Substitutions in a minibinder against PemK

The target is the growth inhibitor PemK from Rhodospirillales. The site centers on an exposed beta strand, flanked by a helix near the C terminus and several loops.

Target sequence: MPGFEVWDLLKVPFPYTNRPVRQHRPALVVRVVQSAGAPDLLWVLMVTSSSHRRWADDIDIDDFRAAGLPAPSMVRTAKIATIEAADAQRIGTLPAEHREAVMQVVAVLSSSLRDGCPPGQ

Starting binder, 63 residues: EYKIYYKLFKDKNGNLILAFSLAKKDEKKPKTPYIPFPVDMFPSIKEAIKYGKKFVEKYKKYQ

Backbone model:
């Protein structure tokens, strides 16, 4: 699905098991990575049910239905991942009131991930 | 030719993050931003590295 934007909430396959069975999980787009001729990549933060034990820096999504989520949920800022945009379906958008808190965490992580300029694409 | 680089680091709460990047062999450092993967969602660090290398390998041809 081309055209994803930062703050989109997605349903993504969960490819991190060593088994062929895949499950779809909600995830929040925090960066869109585009290169000419290459498939689009997305940096996402995993979203999890509020019924799970809270981790430090989890961010509650207060109005989960308005966000397109089926249940009370949290952005788990500690679980950043990369996925192919073609594997995702948009289900909603993160409400604006939560965006600054997420941006602060992402800014710290982005600094840790930078080593220089991108290669000549 | 491109070489795959990765690093493993902890966030402020001790959570492990594995990140991959690509660089040309004649360059000493990767120039692409690292591509993050959550380590704790894999059965082991070894499996996380294996997955990330396989993921990034697909993108060498676009560089």
């Amino acid at each position: 699905m081309p055209g994803f934007e930062v703050w989109d909430l997605l349903k993504v396959p969960f490819p991190y098991t060593n088994r062929p069975v895949r499950q779809h999980r909600p995830a929040l787009v925090v960066r869109v990575v585009q290169s000419a001729g290459a498939p689009d990549l997305l940096w996402v933060l995993m979203v999890t049910s509020s019924s799970h034990r809270r981790w430090a820096d989890d961010i509650d999504i207060d109005d989960f239905r308005a966000a397109g989520l089926p249940a009370p949920s949290m952005v788990r800022t500690a679980k950043i991942a990369t996925i192919e945009a073609a594997d995702a379906q948009r289900i909603g958008t993160l409400p604006a009131e939560h965006r600054e808190a997420v941006m602060q965490v992402v800014a710290v992580l982005s600094s840790s991930l930078r080593d220089g300029c991108p290669p000549g694409q | 030719e491109y070489k795959i680089y990765y690093k493993l680091f902890k966030d402020k709460n001790g959570n492990l993050i594995l990140a991959f990047s690509l660089a040309k062999k004649d360059e000493k450092k990767p120039k692409t931003p690292y591509i993050p993967f959550p380590v704790d969602m894999f059965p082991s660090i070894k499996e996380a590295i294996k997955y990330g290398k396989k993921f990034v390998e697909k993108y060498k041809k676009y560089q």

All structures and binding effects here are computed, not observed. The binder's third strand initially lies along target I80 to T82, its first strand meets the target helix, and its own helix covers target L41 and E84. Each round modifies the incumbent, meaning the best design so far, and substituted residues always belong to the binder.

Round 1 is D40->Q, at a loop aspartate that grazes target W55 and K79. The predicted effect on binding, judged against the starting design, is neutral. Glutamine only brushes target A78, so the charge seems to matter little here. D40 stays.

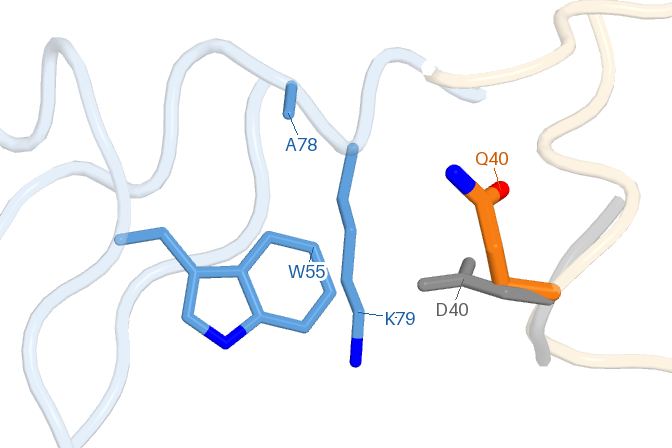
D40->Q near target W55, A78 and K79, with the old side chain gray, the new one orange and target residues blue. In every panel, a dashed line is a polar contact in that particular model; the discussion ignores those that don't recur across predictions.

Round 2 tries Y34->L, where the loop tyrosine makes only glancing contact with target W43 and L113. The variant's modelled affinity is higher than the incumbent's. Leucine rests against target L113, and its backbone hydrogen bonds to target W43. A smaller nonpolar side chain probably lets the loop settle onto this hydrophobic patch. L34 is carried forward.

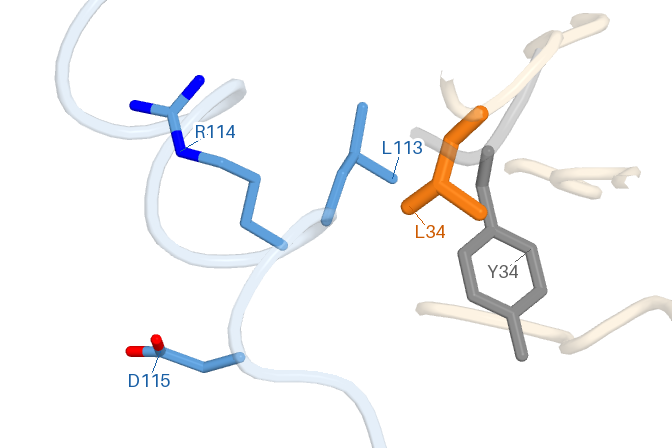
Y34->L beside target L113, R114 and D115.

Round 3 combines T32->I + P38->S. The threonine has no lasting target contact, while the proline sits against target K79, I80 and A81. The prediction for the pair is favorable. I32 is no more engaged, but S38 hydrogen bonds to the backbone of target A78 and I80, including a backbone-to-backbone bond with I80. Binder D40 also gains a salt bridge to target K79. Serine has the backbone NH that proline lacks, which plausibly extends the strand pairing, though neither substitution is tested alone. Both join the incumbent.

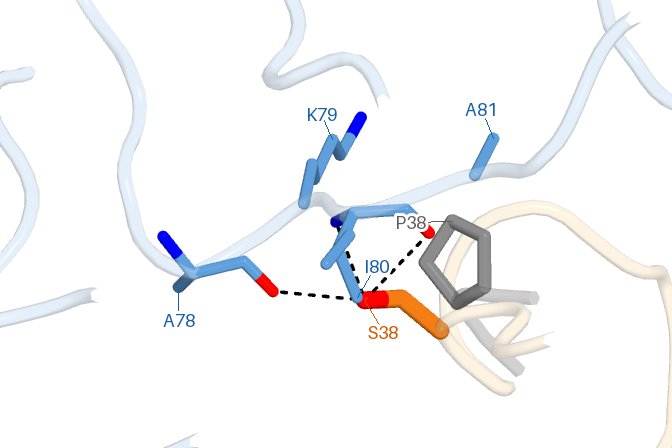
P38->S alongside target A78, K79, I80 and A81.

Round 4 is K7->R + F55->I. The lysine hydrogen bonds to the backbone of target G116, and the phenylalanine covers target L41, T82, I83 and E84. The expected effect on binding is a reduction. Arginine keeps the bond and reaches target P118, but isoleucine loses target T82 and I83. That smaller footprint may be the cost, although the pair cannot be separated.

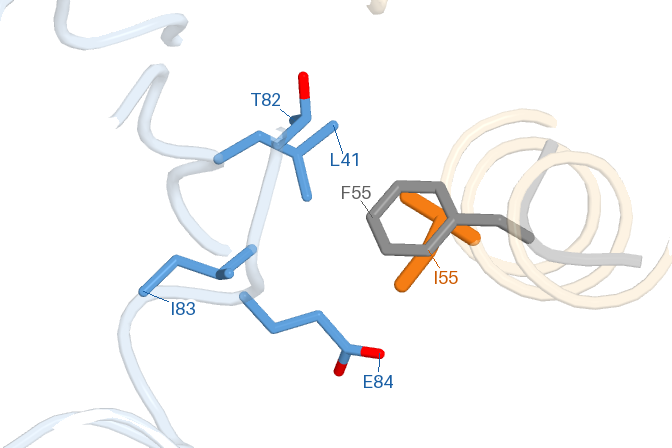
F55->I with target L41, T82, I83 and E84.

Round 5 brings P30->F + Y51->I. The proline touches target P119, and the tyrosine lies against target P15 and Y16. Affinity is predicted to fall below the incumbent's. F30 contacts target C117 and P118 instead, I51 keeps only target Y16, and binder K7 loses its hydrogen bond. Either a looser loop or the missing aromatic ring could be responsible.

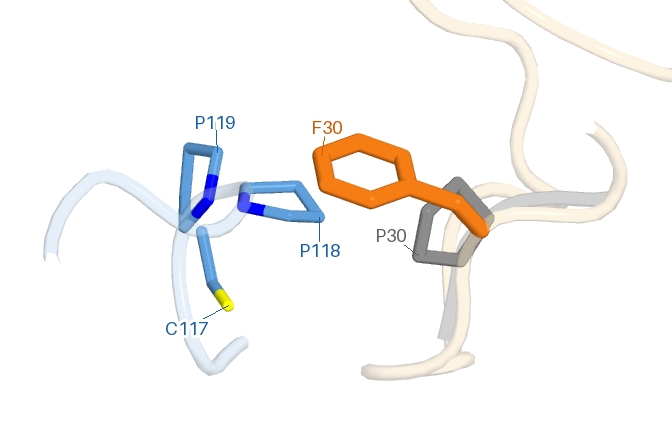
P30->F near target C117, P118 and P119.

Round 6 tests K7->Y, replacing the lysine that bonds to target G116. The computed effect is unfavorable. Tyrosine bonds to the backbone of target L113 and touches L113, G116 and C117, while the bridge from binder D40 to target K79 disappears. A flexible, positive side chain may suit the end of this helix better, since backbone carbonyls are exposed there.

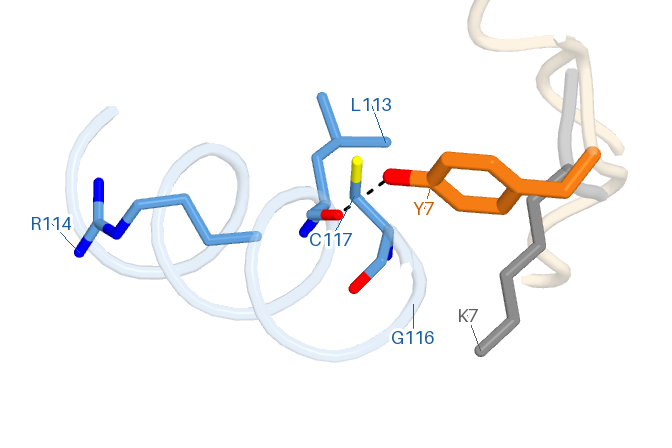
K7->Y among target L113, R114, G116 and C117.

Round 7 makes I35->R + F37->K in the third strand, where both old residues contact target T82 and F37 also meets target A81. The predicted effect is a large reduction in binding. The variant cannot be placed on the target reliably, so its contacts are unknown. Long, charged side chains plausibly disturb the pairing strand or the binder's own fold.

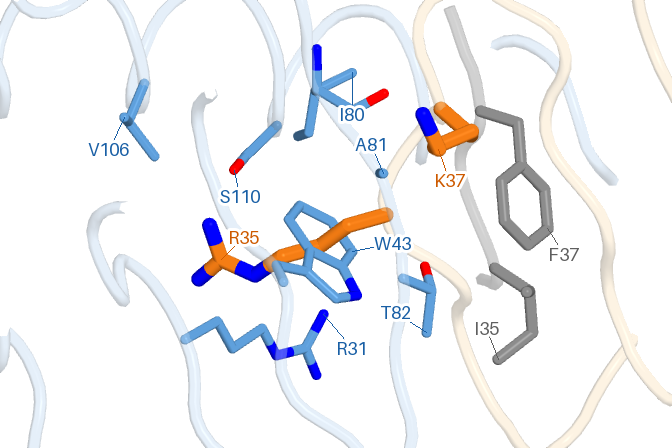
I35->R + F37->K laid onto the incumbent's pose, near target W43, I80, A81 and T82.

Round 8 is D11->V, at an aspartate that just skims target A78. Modelled affinity comes out lower than the incumbent's. Valine hardly reaches target L109, binder K12 loses its salt bridge to target D57, and binder F9 leaves target S112. Aspartate often stabilizes turns, so it may work indirectly by positioning its neighbors.

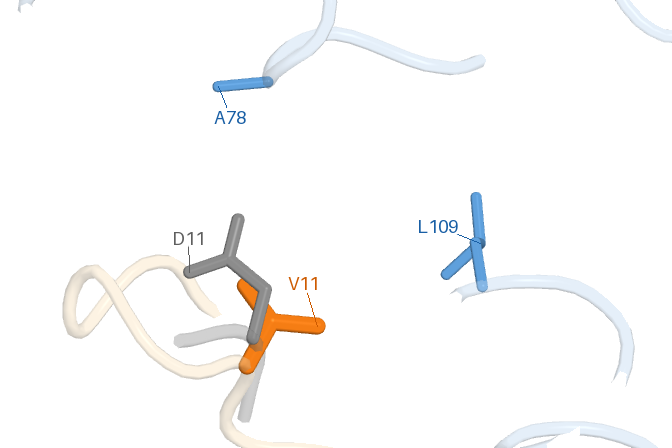
D11->V with target A78 and L109.

Round 9 pairs P36->Q + P43->N. Binder P36 nestles against target W43, I80 and L113 and hydrogen bonds through its backbone to target T82, while binder P43 only grazes target Y16. The prediction is unfavorable. Glutamine keeps the T82 bonds but loses target L113, asparagine makes no stable contact, and the binder shifts position. A polar group probably fits the hydrophobic patch poorly, though the second lost proline may contribute.

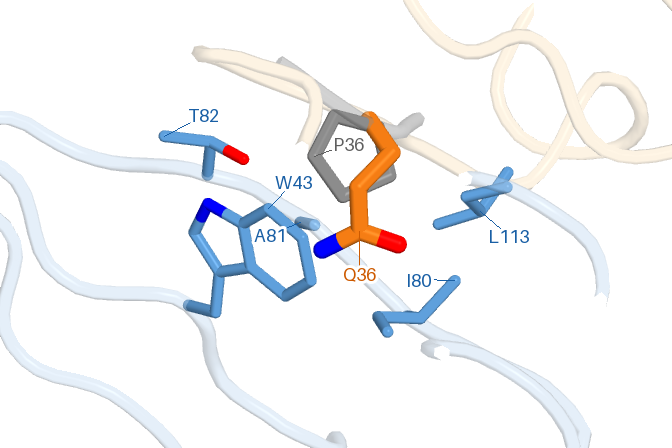
P36->Q among target W43, I80, A81, T82 and L113.

Round 10 tries I17->M, where the isoleucine leans on target I80. The computed effect on binding is a reduction. Methionine touches the same residue, so the contacts do not explain the result. Isoleucine's greater rigidity and preference for strands might.

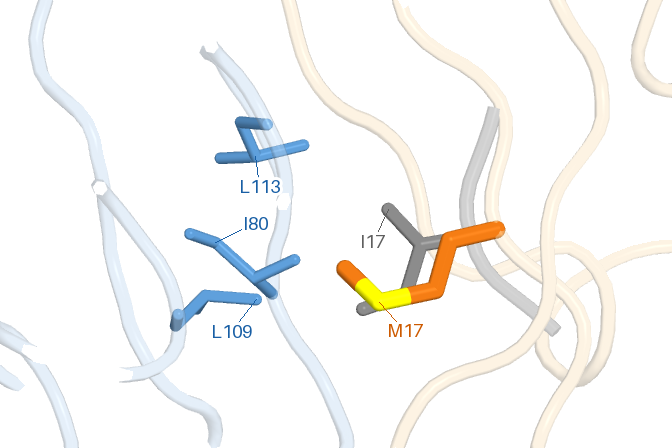
I17->M near target I80, L109 and L113.

Round 11 is F37->V + M41->E. The phenylalanine contacts target A81 and T82, and the methionine fills a pocket formed by target F14, Y16, M46, K79, I80 and A81. The variant's predicted affinity is lower. Valine merely brushes target I80. Glutamate forms salt bridges with target R25 and K79 but otherwise touches only target F14. The new charge pairs apparently cannot repay the hydrophobic contact lost across both positions.

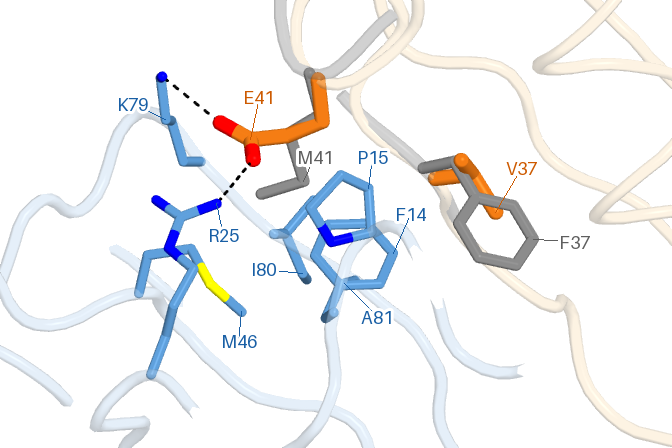
F37->V + M41->E with target F14, R25, M46, K79, I80 and A81.

Round 12 makes D40->N, at the aspartate that bridges to target K79. The modelled effect is essentially nil, and the incumbent stays. Asparagine lies against target W55 and K79 and hydrogen bonds to the backbone of target A78. Along with the earlier glutamine, this suggests that a neutral polar residue serves about as well as the charge.

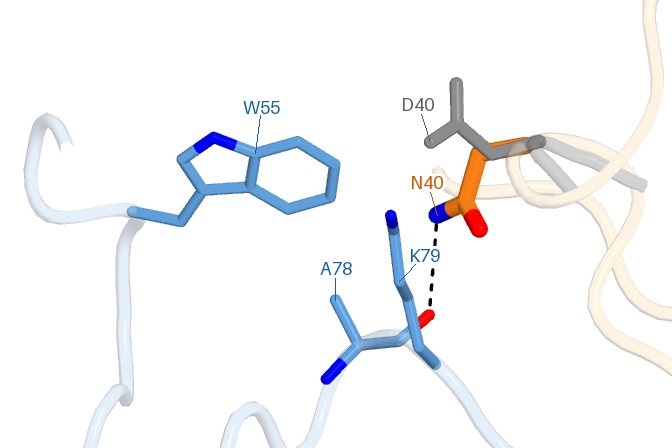
D40->N beside target W55, A78 and K79.

Round 13 is F42->L, replacing a loop phenylalanine that rests on target Y16. The expected effect on binding is a large reduction. Leucine still touches Y16, and the only loss elsewhere is the apparently replaceable bridge from binder D40. The contacts hardly account for such a drop. The ring may offer aromatic packing or support the binder's own loop.

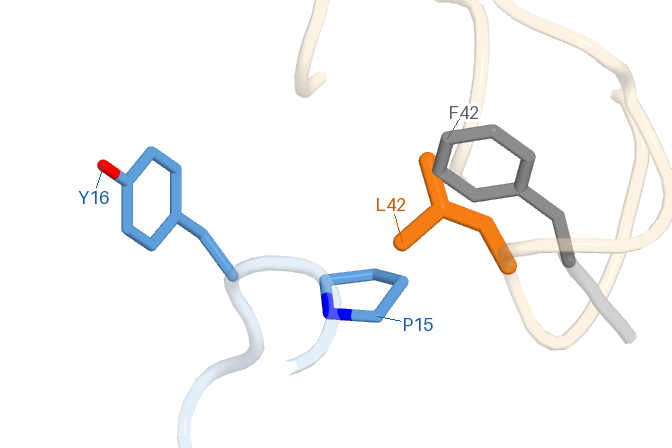
F42->L next to target P15 and Y16.

Round 14 combines K29->V + Y62->K. The lysine is at the fringe of target P119, and the tyrosine covers target G37, A38 and P39. Predicted affinity is about the same, so the incumbent is kept. V29 makes no lasting contact and K62 only skims target G37. Binder K31 and I32 pick up target contacts while binder K7, I17 and L34 lose some, so gains and losses may cancel.

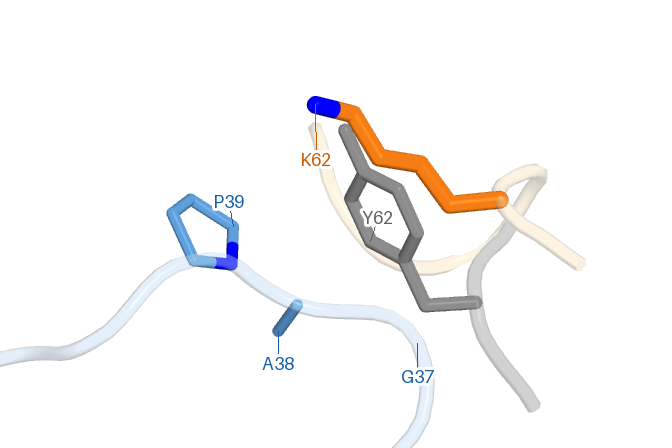
Y62->K by target G37, A38 and P39.

Round 15 tests N13->I, where the asparagine hydrogen bonds to target D57. The computed effect is unfavorable. Isoleucine touches D57 but cannot donate that bond, and binder K7, K12 and D40 also lose their polar links to the target. This loop likely needs polar partners for the target's carboxylate.

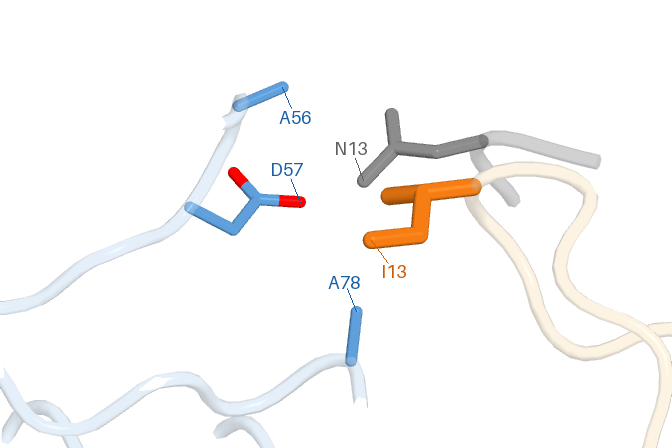
N13->I near target A56, D57 and A78.

Round 16 is M41->I + F42->I, changing the methionine in the pocket around target M46 and the phenylalanine on target Y16. The predicted effect on binding is a large reduction. I41 retains only target F14 and K79, and I42 has no stable contact. The shorter, branched residue seems to underfill the pocket, but losing F42 could be enough on its own, as round 13 suggests.

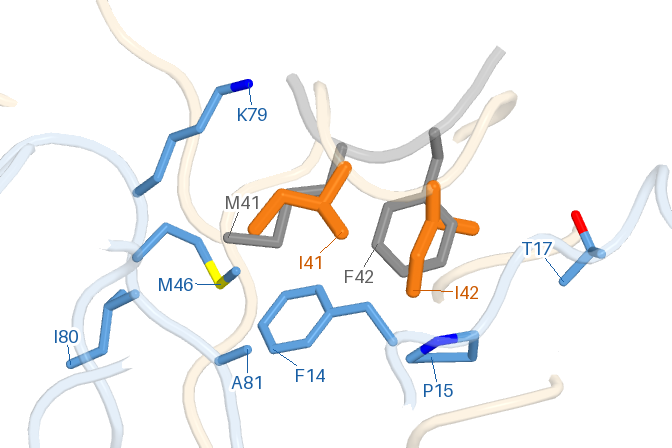
M41->I + F42->I with target F14, P15, M46, K79, I80 and A81.

Round 17 brings I35->G + F42->T, at residues that contact target T82 and Y16 respectively. Modelled affinity is far below the incumbent's. Glycine scarcely meets target W43 and T82, threonine still touches target Y16, and binder I17, P33 and L34 lose contacts. Glycine may loosen the strand, but its share is unclear because the F42 ring is gone too.

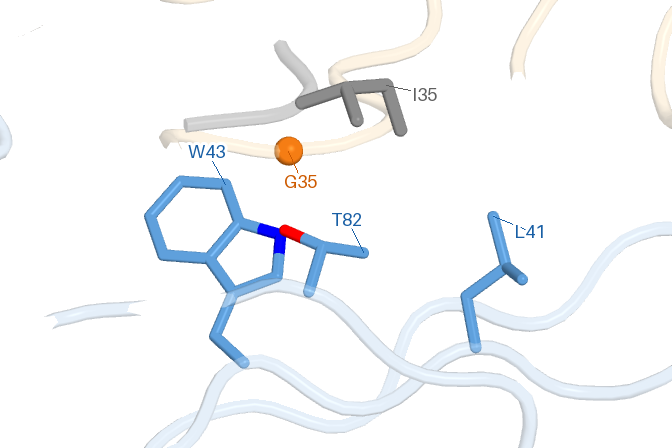
I35->G near target L41, W43 and T82.

Round 18 is S38->E + Y51->I. The serine bonds to the backbone of target A78 and I80, and the tyrosine contacts target P15 and Y16. The prediction is strongly unfavorable. Glutamate keeps the backbone pairing with target I80 and forms a salt bridge to target K79, but loses serine's other hydrogen bonds. I51 only grazes target Y16, and binder I17, F37 and F55 each lose contact. A small hydroxyl probably fits here better than a long acid, though Y51->I, also present in round 5, may share the blame.

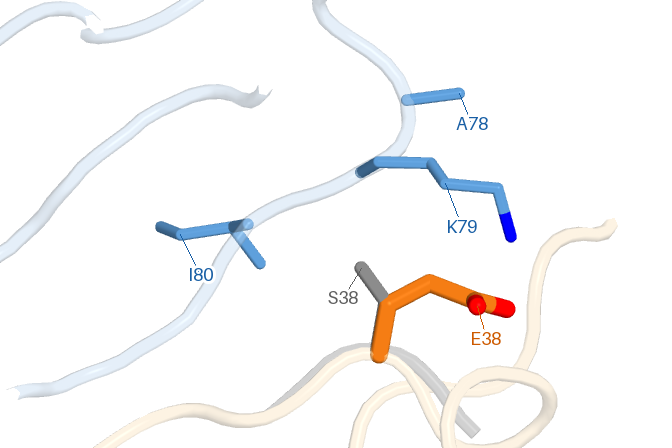
S38->E alongside target A78, K79 and I80.

The best design overall is the round 3 variant, carrying T32->I + Y34->L + P38->S. It is predicted to bind far better than the start, with a confidently modelled interface.

Final sequence: EYKIYYKLFKDKNGNLILAFSLAKKDEKKPKIPLIPFSVDMFPSIKEAIKYGKKFVEKYKKYQ

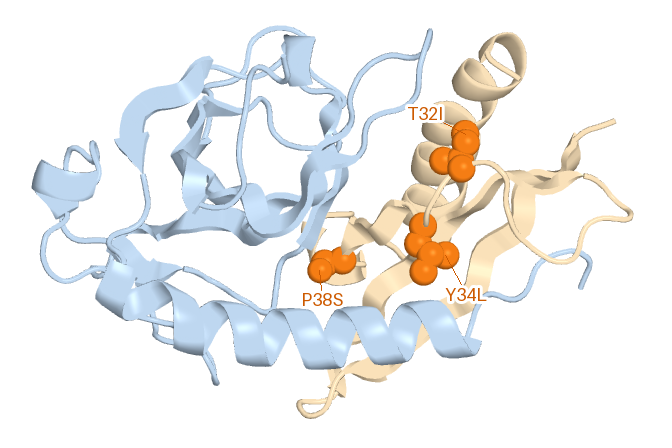
The final complex, with the target pale blue, the binder pale orange and side chains that differ from the start as orange spheres.

The predictions favor a binder that pairs its backbone with target I80 and T82, with proline at binder position 36 and a small hydrogen-bonding residue such as serine at 38. Around that strand they favor hydrophobic packing: leucine at 34 against target L113, isoleucine at 17 against target I80, and phenylalanine at 42 against target Y16. Binder I35, F37, M41, Y51 and F55 also look worth keeping, although that evidence comes only from paired substitutions.

At the edges, the models prefer binder K7 by the target helix and binder D11 and N13 in the turn facing target D57, while binder positions 29, 40 and 62 appear more tolerant. They argue against putting charges in the central strand or the methionine pocket, making that turn hydrophobic, and above all giving up binder F42, since every variant without it is predicted to bind far worse.